The target is small ribosomal subunit protein uS8 from bacteria: MSRTDPIADFITVLRNGVRAGRTEVTFPHSRMNESIARLLGREGFIERVEVTNQPGKRRFRRKWLRVHLRYFDELRRDSPLSHIGRVSKPGLRVYRGHKELPPVRGGSGVRIVSTSQGVITDIEARRRGIGGEVLVEVW

The starting antibody Fv, numbered sequentially along each chain (H: for heavy, L: for light, no prefix for the target): VH: QVQLVQSGAEVKKPGASVKVSCKAFGYTFTRYAIHWVRQAPGQGLEWVGWINPKIGFTNYAQKFQGRVTMTRDTSISTAYMELSRLRSDDTAVYYCARTELLLYDLDIWGQGTMVTVSS VL: DIQMTQSPSSVSASVGDRVTIACRASESIRFELNWYQQRPGKAPQLLIYAASYLQSGVPSRFSGSGSGTDFTLTINSLQPEDFATYYCQQDWSLPYTFGGGTKLEIK

In silico complex, binder last:
């Protein structure tokens, strides 16, 4: 199935999964969404991500992201992933130079940026002196 | 001055536990992850695990899962690593090192704590 | 786990020489590689982050390059204080993993 904004759809799946207290969610694979998920895992917002070769709804072989969600409590009421929002959109792209990436909410959040060195955090981009397309924000 | 100061050397018998402390100075403790890395005598570096001191989440290398516990006390800016059921091959210098949250390099290291496990 | 392989395991060189140390990852780590120097009896110290960025206070005779799976550390015009062991480390994926080290002997 074709999607108009796979990043927006993916982060909606993550947000809904956390709100519902799920232990995991799945989503069709893309390199961009895998990179976003791996960053979320490194930063502790999710527990981990896996790429799996599960059959899809079609006959063709299809790769999936399996995201293991993280919570502060055993009842899965509170997650470190409290907000995730789309910044750059197909209809309105957002690009920033490294000097235009100030700390989110006084340093309590992060922007995920697509750069010439791959998908990295805004702090990494600033430190390396590179800019890029601001994909999502997280806190 | 930014630094990490670790507790002193320990000598333990096999089967015992050890708890190493790492006190942070000169920076906001909860803005940096604390990693633990060990080095057996004459050997290379081995990652043990990390703790996010703000929220208390941990990740341990699978080799240490079930034997290591990492904790912290934010009121005194101190991280701890406890290793249980010690074996002679746990003899090593144990380092704590920090990584700024959202960065990944270990920019400041503690002086190391020698843990010797012998019968 | 991502395996990090360093070569050579040791090297002897004279003051003023240029030395190159290689590091290879078992899968792509993009630019997410750090280099550390460990002098005898001391804790490691960060030299280079993100493959090629020099940490503050590190002499300009040190440089790093590479991306993907193949990386190098170069020391131009060796100094006596450069006698140490050098480690690469990937920070792309947990668990973080180190290379086996390269012992640099001066003379």

Every structure and outcome here is a model's prediction, and none has been tested experimentally.

## Variant 1: L:Y49S

Problem: Will the target be bound less tightly after L:Y49S, in the light-chain framework?

Solution: Yes, far less tightly, according to the prediction. L:Tyr49 rests against the target's Arg127, and with serine there the complex cannot be modelled with confidence. An aromatic ring offers arginine a broad surface to lie on, which serine is probably too small to replace. The starting design remains the incumbent, the best design so far.

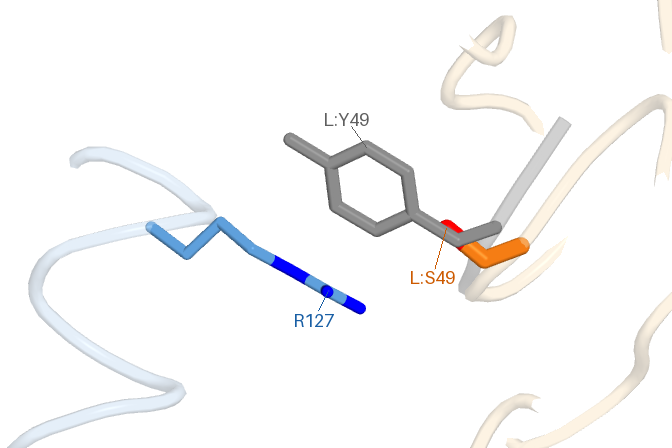
L:Y49S beside the target's Arg127, with the old side chain in gray, the new one in orange and the target in blue. The close-ups each come from a single predicted structure, whose polar contacts are dashed; a bond that most other predictions lack is treated as absent in the text.

## Variant 2: L:E32P

Problem: Is binding impaired by L:E32P, in CDR-L1?

Solution: Yes, predicted binding is badly impaired, and the incumbent stays. L:Glu32 forms a salt bridge with Arg128, although it also sits near the like-charged Glu124. The proline variant has no reliable binding pose. Proline both removes the charge and constrains the backbone, so either the lost bridge or a distorted loop could be responsible.

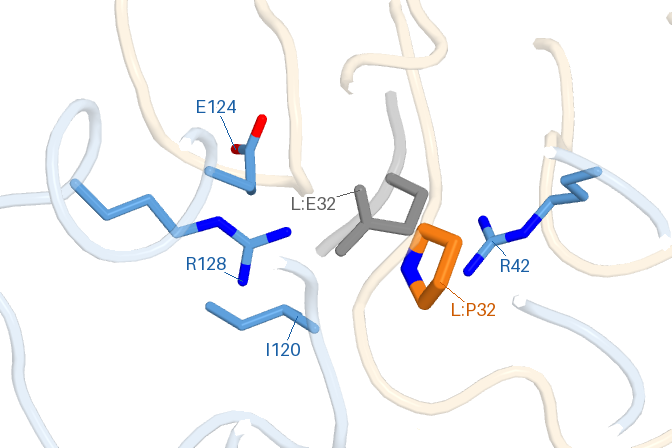
L:E32P with the target's Arg42, Ile120, Glu124 and Arg128.

## Variant 3: H:F57Y

Problem: Does H:F57Y, in CDR-H2, improve binding to the target?

Solution: No, it's predicted to be roughly neutral. H:Phe57 lies against a patch of target loop residues: Arg70, Tyr71, Phe72 and Pro80. Tyrosine keeps this packing except at Tyr71, and its hydroxyl adds no hydrogen bond to the target. The shared ring seems to do the work, and the incumbent keeps phenylalanine.

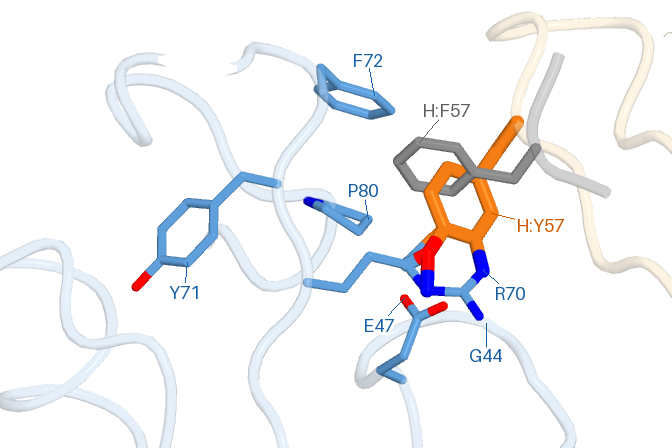
H:F57Y with the target's Arg70, Tyr71, Phe72 and Pro80.

## Variant 4: L:Y49Q

Problem: Should the framework substitution L:Y49Q be avoided?

Solution: Yes, predicted binding drops sharply. The ring that lay against Arg127 is gone, and the model cannot place the antibody convincingly. Glutamine is longer than serine and a capable hydrogen bonder, yet both fare poorly. This suggests that the position needs tyrosine's flat aromatic face, which the incumbent retains.

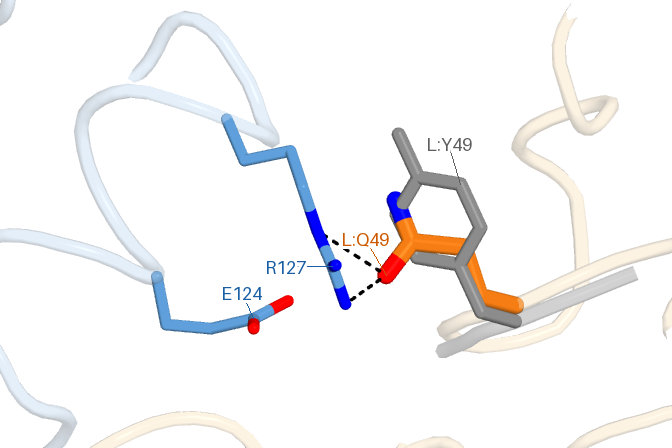
L:Y49Q near the target's Glu124 and Arg127.

## Variant 5: H:L103F

Problem: Does H:L103F, in CDR-H3, cost us anything in binding to the target?

Solution: No cost; predicted binding holds. Phenylalanine covers the same helical residues as leucine: Ile123, Glu124 and Arg127. Nearby, H:Asp105 replaces L:Glu32 as the acid close to Glu124, H:Tyr104 stops touching Glu124, and L:Gln55 loses its hydrogen bond to Arg127. The larger side chain apparently fits without adding anything, so leucine stays.

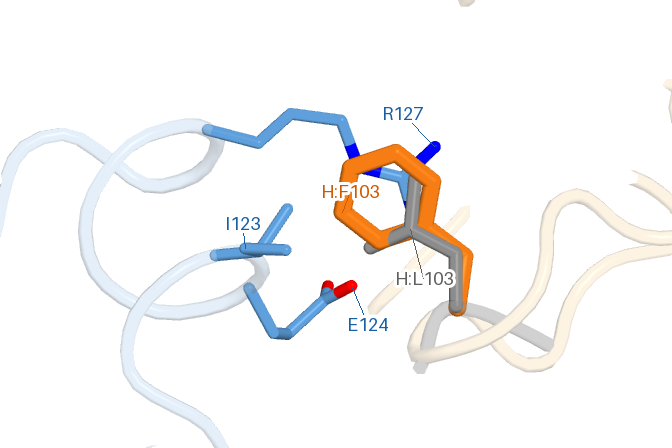
H:L103F with the target's Ile123, Glu124 and Arg127.

## Variant 6: H:L103D

Problem: Will the target be bound less tightly after H:L103D, at the same CDR-H3 position?

Solution: Yes, much weaker binding is predicted, and the incumbent stands. Where leucine nestled against Ile123, Glu124 and Arg127, aspartate yields no trustworthy complex. It could in principle pair with Arg127, but repulsion from Glu124 and the cost of burying a charge against Ile123 plausibly outweigh that.

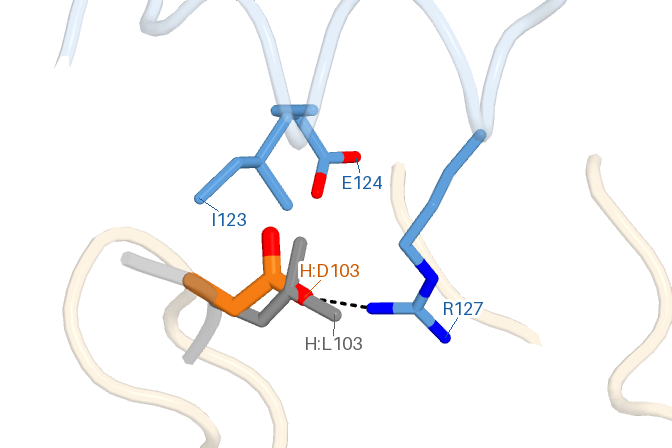
H:L103D beside the target's Ile123, Glu124 and Arg127.

## Variant 7: H:Y104H

Problem: Is binding impaired by H:Y104H, in CDR-H3?

Solution: Not at all; predicted binding is enhanced, and this variant becomes the incumbent. H:Tyr104 pressed against Arg42, Glu43 and Glu124 and hydrogen-bonded to Glu43. Histidine keeps that bond and the Arg42 contact but sheds the packing against the glutamates, while L:Leu94 now reaches Arg42. A smaller polar ring may sit more comfortably among these charged side chains.

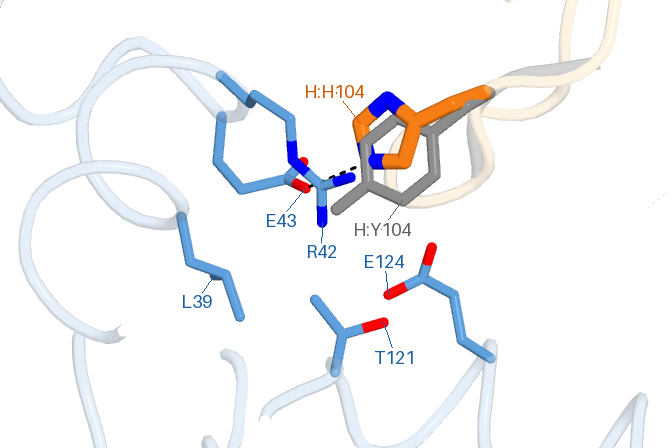
H:Y104H among the target's Arg42, Glu43 and Glu124.

## Variant 8: H:L102H

Problem: Does H:L102H, also in CDR-H3, improve binding to the target?

Solution: Yes, the model predicts that it does, and it joins H:Y104H in the incumbent. H:Leu102 touched Glu43, Val110 and Ile123, with a backbone hydrogen bond to Thr121. Histidine preserves all of this, adds packing against Thr121 and forms a hydrogen bond to Glu43, although L:Ser93 loses its bond to Arg38. The site is partly hydrophobic and partly acidic, which probably favors a ring that can both fill space and donate a hydrogen bond.

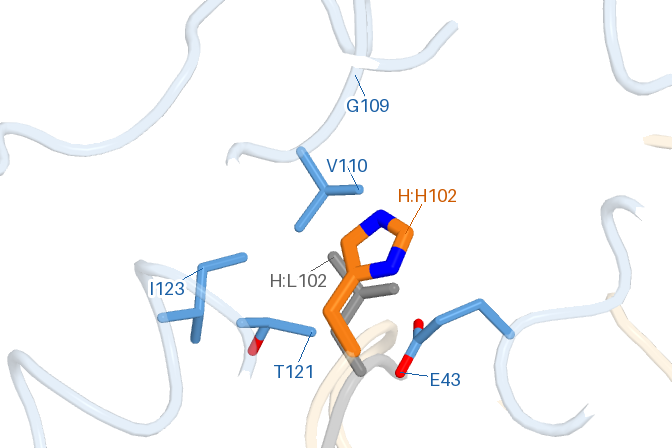
H:L102H with the target's Glu43, Val110, Thr121 and Ile123.

## Variant 9: L:R30D

Problem: Should L:R30D, a charge reversal in CDR-L1, be avoided?

Solution: No, it boosts predicted binding and is carried forward into the incumbent. L:Arg30 hydrogen-bonded to Ser35, whereas aspartate forms a salt bridge with the target's Arg31. Swapping a positive charge for a negative one near that arginine is the likely benefit. Elsewhere, H:Trp50 gains contact with Gly44 and H:Asn59 bonds to the backbone of Glu47, while L:Glu27 ends up near the like-charged Glu34.

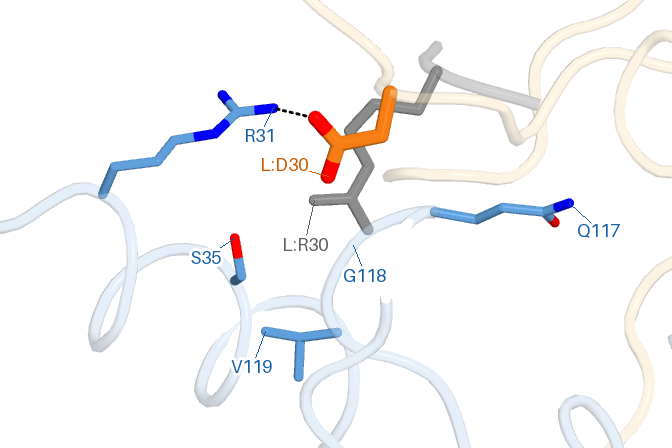
L:R30D near the target's Arg31 and Ser35.

## Variant 10: H:L103G

Problem: Does H:L103G, which removes a CDR-H3 side chain, cost us anything in binding?

Solution: No cost is predicted; binding holds, and the incumbent is unchanged. Leucine's packing against Ile123, Glu124 and Arg127 dwindles to a glancing contact with Glu124. The contacts of H:Trp50 with Gly44 and H:Asn59 with Glu47 also disappear. Since glycine and phenylalanine are both tolerated, aspartate's poor showing in the starting design probably reflects its charge more than lost packing.

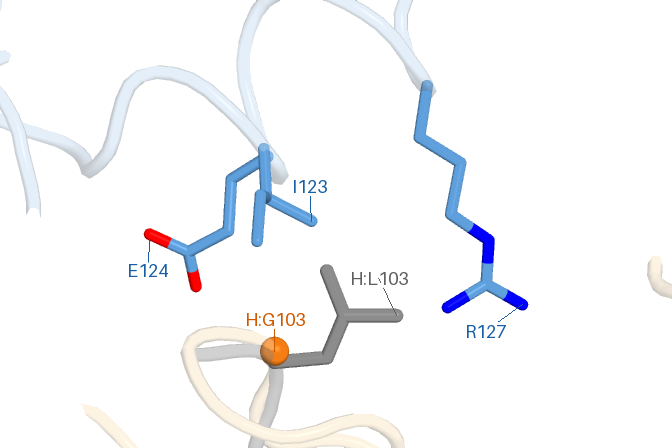
H:L103G with the target's Ile123, Glu124 and Arg127.

## Variant 11: L:E27D

Problem: Will the target be bound less tightly after L:E27D, in CDR-L1?

Solution: No, about equally tightly in the model. L:Glu27 sits near the target's Glu34, while the shorter aspartate makes no consistent contact with the target. L:Gln55 also loses its hydrogen bond to Arg127. Either the repulsion is mild or its relief is offset elsewhere, and the incumbent keeps glutamate.

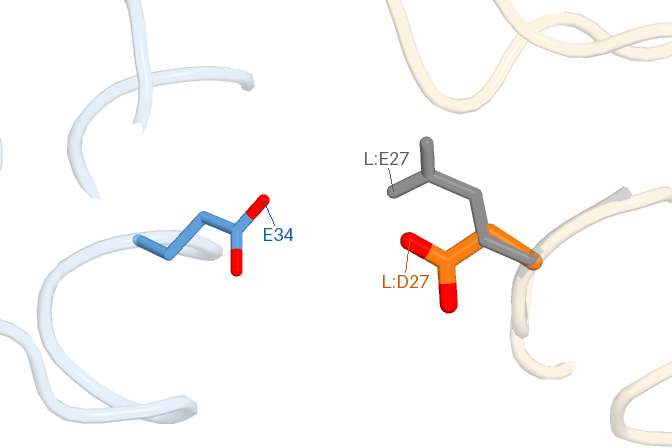
L:E27D and the target's Glu34.

## Variant 12: H:D105Y

Problem: Is binding impaired by H:D105Y, in CDR-H3?

Solution: No, it's expected to be preserved. Tyrosine trades H:Asp105's salt bridge with Arg127 for a hydrogen bond, and H:Glu100 picks up a salt bridge to that arginine, which may compensate. Contacts lapse between H:Trp50 and Glu43, L:Gln55 and Arg127, and L:Leu94 and Arg42. With no net gain, the substitution is not kept.

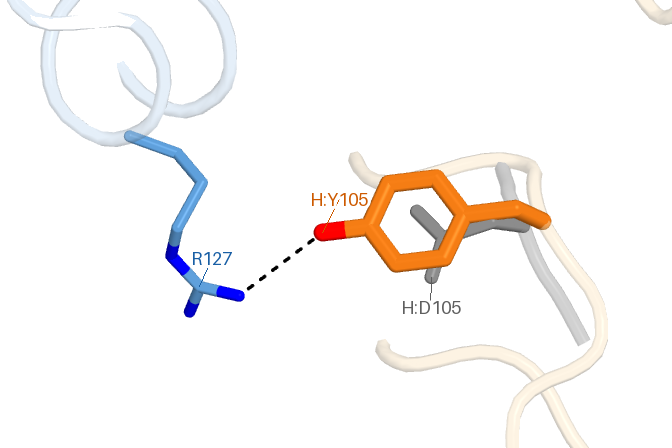
H:D105Y beside the target's Arg127.

## Variant 13: H:F57W

Problem: Does H:F57W, in CDR-H2, improve binding to the target?

Solution: No, the computed effect is roughly neutral. In the incumbent, H:Phe57 touches Arg70, Phe72 and Pro80, and tryptophan exchanges Arg70 for Gly44. The hydrogen bonds from H:Asn59 to Arg70 and from L:Gln55 to Arg127 are lost. This patch seems to accept each aromatic ring tried about equally, so phenylalanine remains.

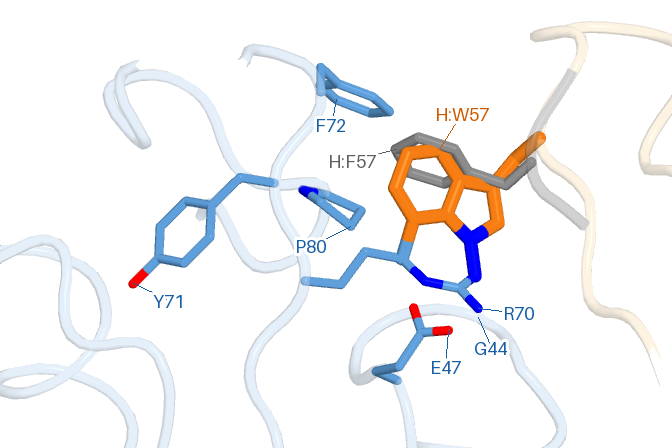
H:F57W with the target's Gly44, Arg70, Phe72 and Pro80.

## Variant 14: H:L101V

Problem: Should H:L101V, in CDR-H3, be avoided?

Solution: Not necessarily; it's neutral in the prediction. H:Leu101 only grazes Ile123, and the shorter valine has no lasting contact with the target. Meanwhile, H:Phe57 regains Tyr71 and H:Trp50 loses Glu43. There seems to be little at stake at this position, and the incumbent stands.

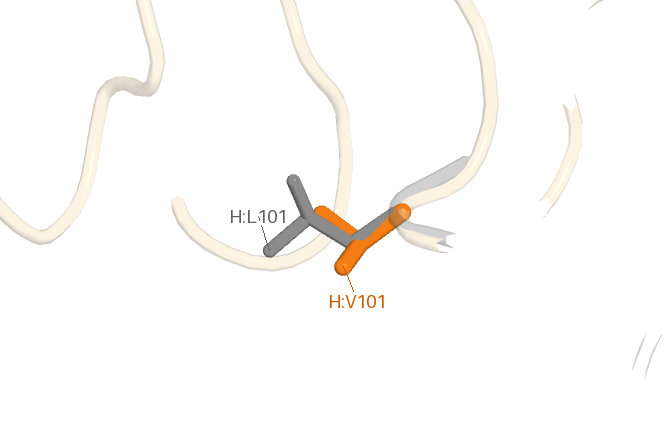
H:L101V, with no target residue close enough to be drawn.

## Variant 15: L:S28A

Problem: Does L:S28A, in CDR-L1, cost us anything in binding to the target?

Solution: No cost; modelled binding holds. L:Ser28 hydrogen-bonds to Arg31 through both its backbone and its hydroxyl, and alanine keeps only the backbone bond. The hydroxyl looks dispensable, perhaps because L:Asp30 already engages that arginine. Alanine brings no advantage either, so serine stays.

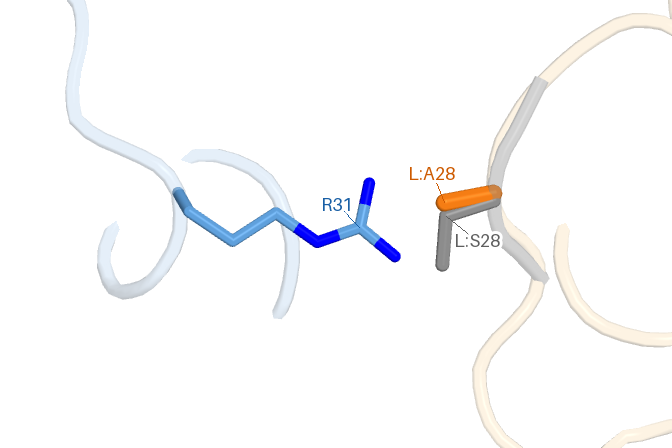
L:S28A beside the target's Arg31.

## What this target wants

The best design combines H:Y104H, H:L102H and L:R30D, and is predicted to bind far better than the start: VH: QVQLVQSGAEVKKPGASVKVSCKAFGYTFTRYAIHWVRQAPGQGLEWVGWINPKIGFTNYAQKFQGRVTMTRDTSISTAYMELSRLRSDDTAVYYCARTELHLHDLDIWGQGTMVTVSS VL: DIQMTQSPSSVSASVGDRVTIACRASESIDFELNWYQQRPGKAPQLLIYAASYLQSGVPSRFSGSGSGTDFTLTINSLQPEDFATYYCQQDWSLPYTFGGGTKLEIK

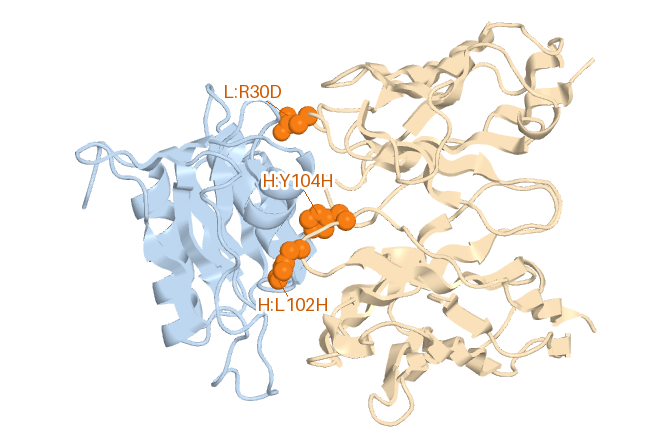
The whole final complex, with the target in pale blue, the binder in pale orange and the side chains that differ from the start as orange spheres.

The predictions favor a binder that complements this surface's arginines and glutamates. In CDR-H3, that means histidine at H:102 and H:104. Both rings hydrogen-bond to Glu43, with H:His102 also covering Val110 and Ile123, and H:His104 meeting Arg42 and, in the final complex, Glu124.

On the light chain, they favor aspartate at L:30 facing Arg31, glutamate at L:32 facing Arg128, and tyrosine at L:49 against Arg127. L:Tyr53 and CDR-L3 also contribute contacts, but no variant tests them.

Other positions look more forgiving. Phenylalanine, tyrosine and tryptophan all serve at H:57, H:103 accepts both glycine and phenylalanine, and the substitutions tried at H:101, H:105, L:27 and L:28 change little. The predictions argue against replacing the L:49 ring with serine or glutamine, putting proline at L:32, and placing aspartate at H:103, next to the target's Glu124.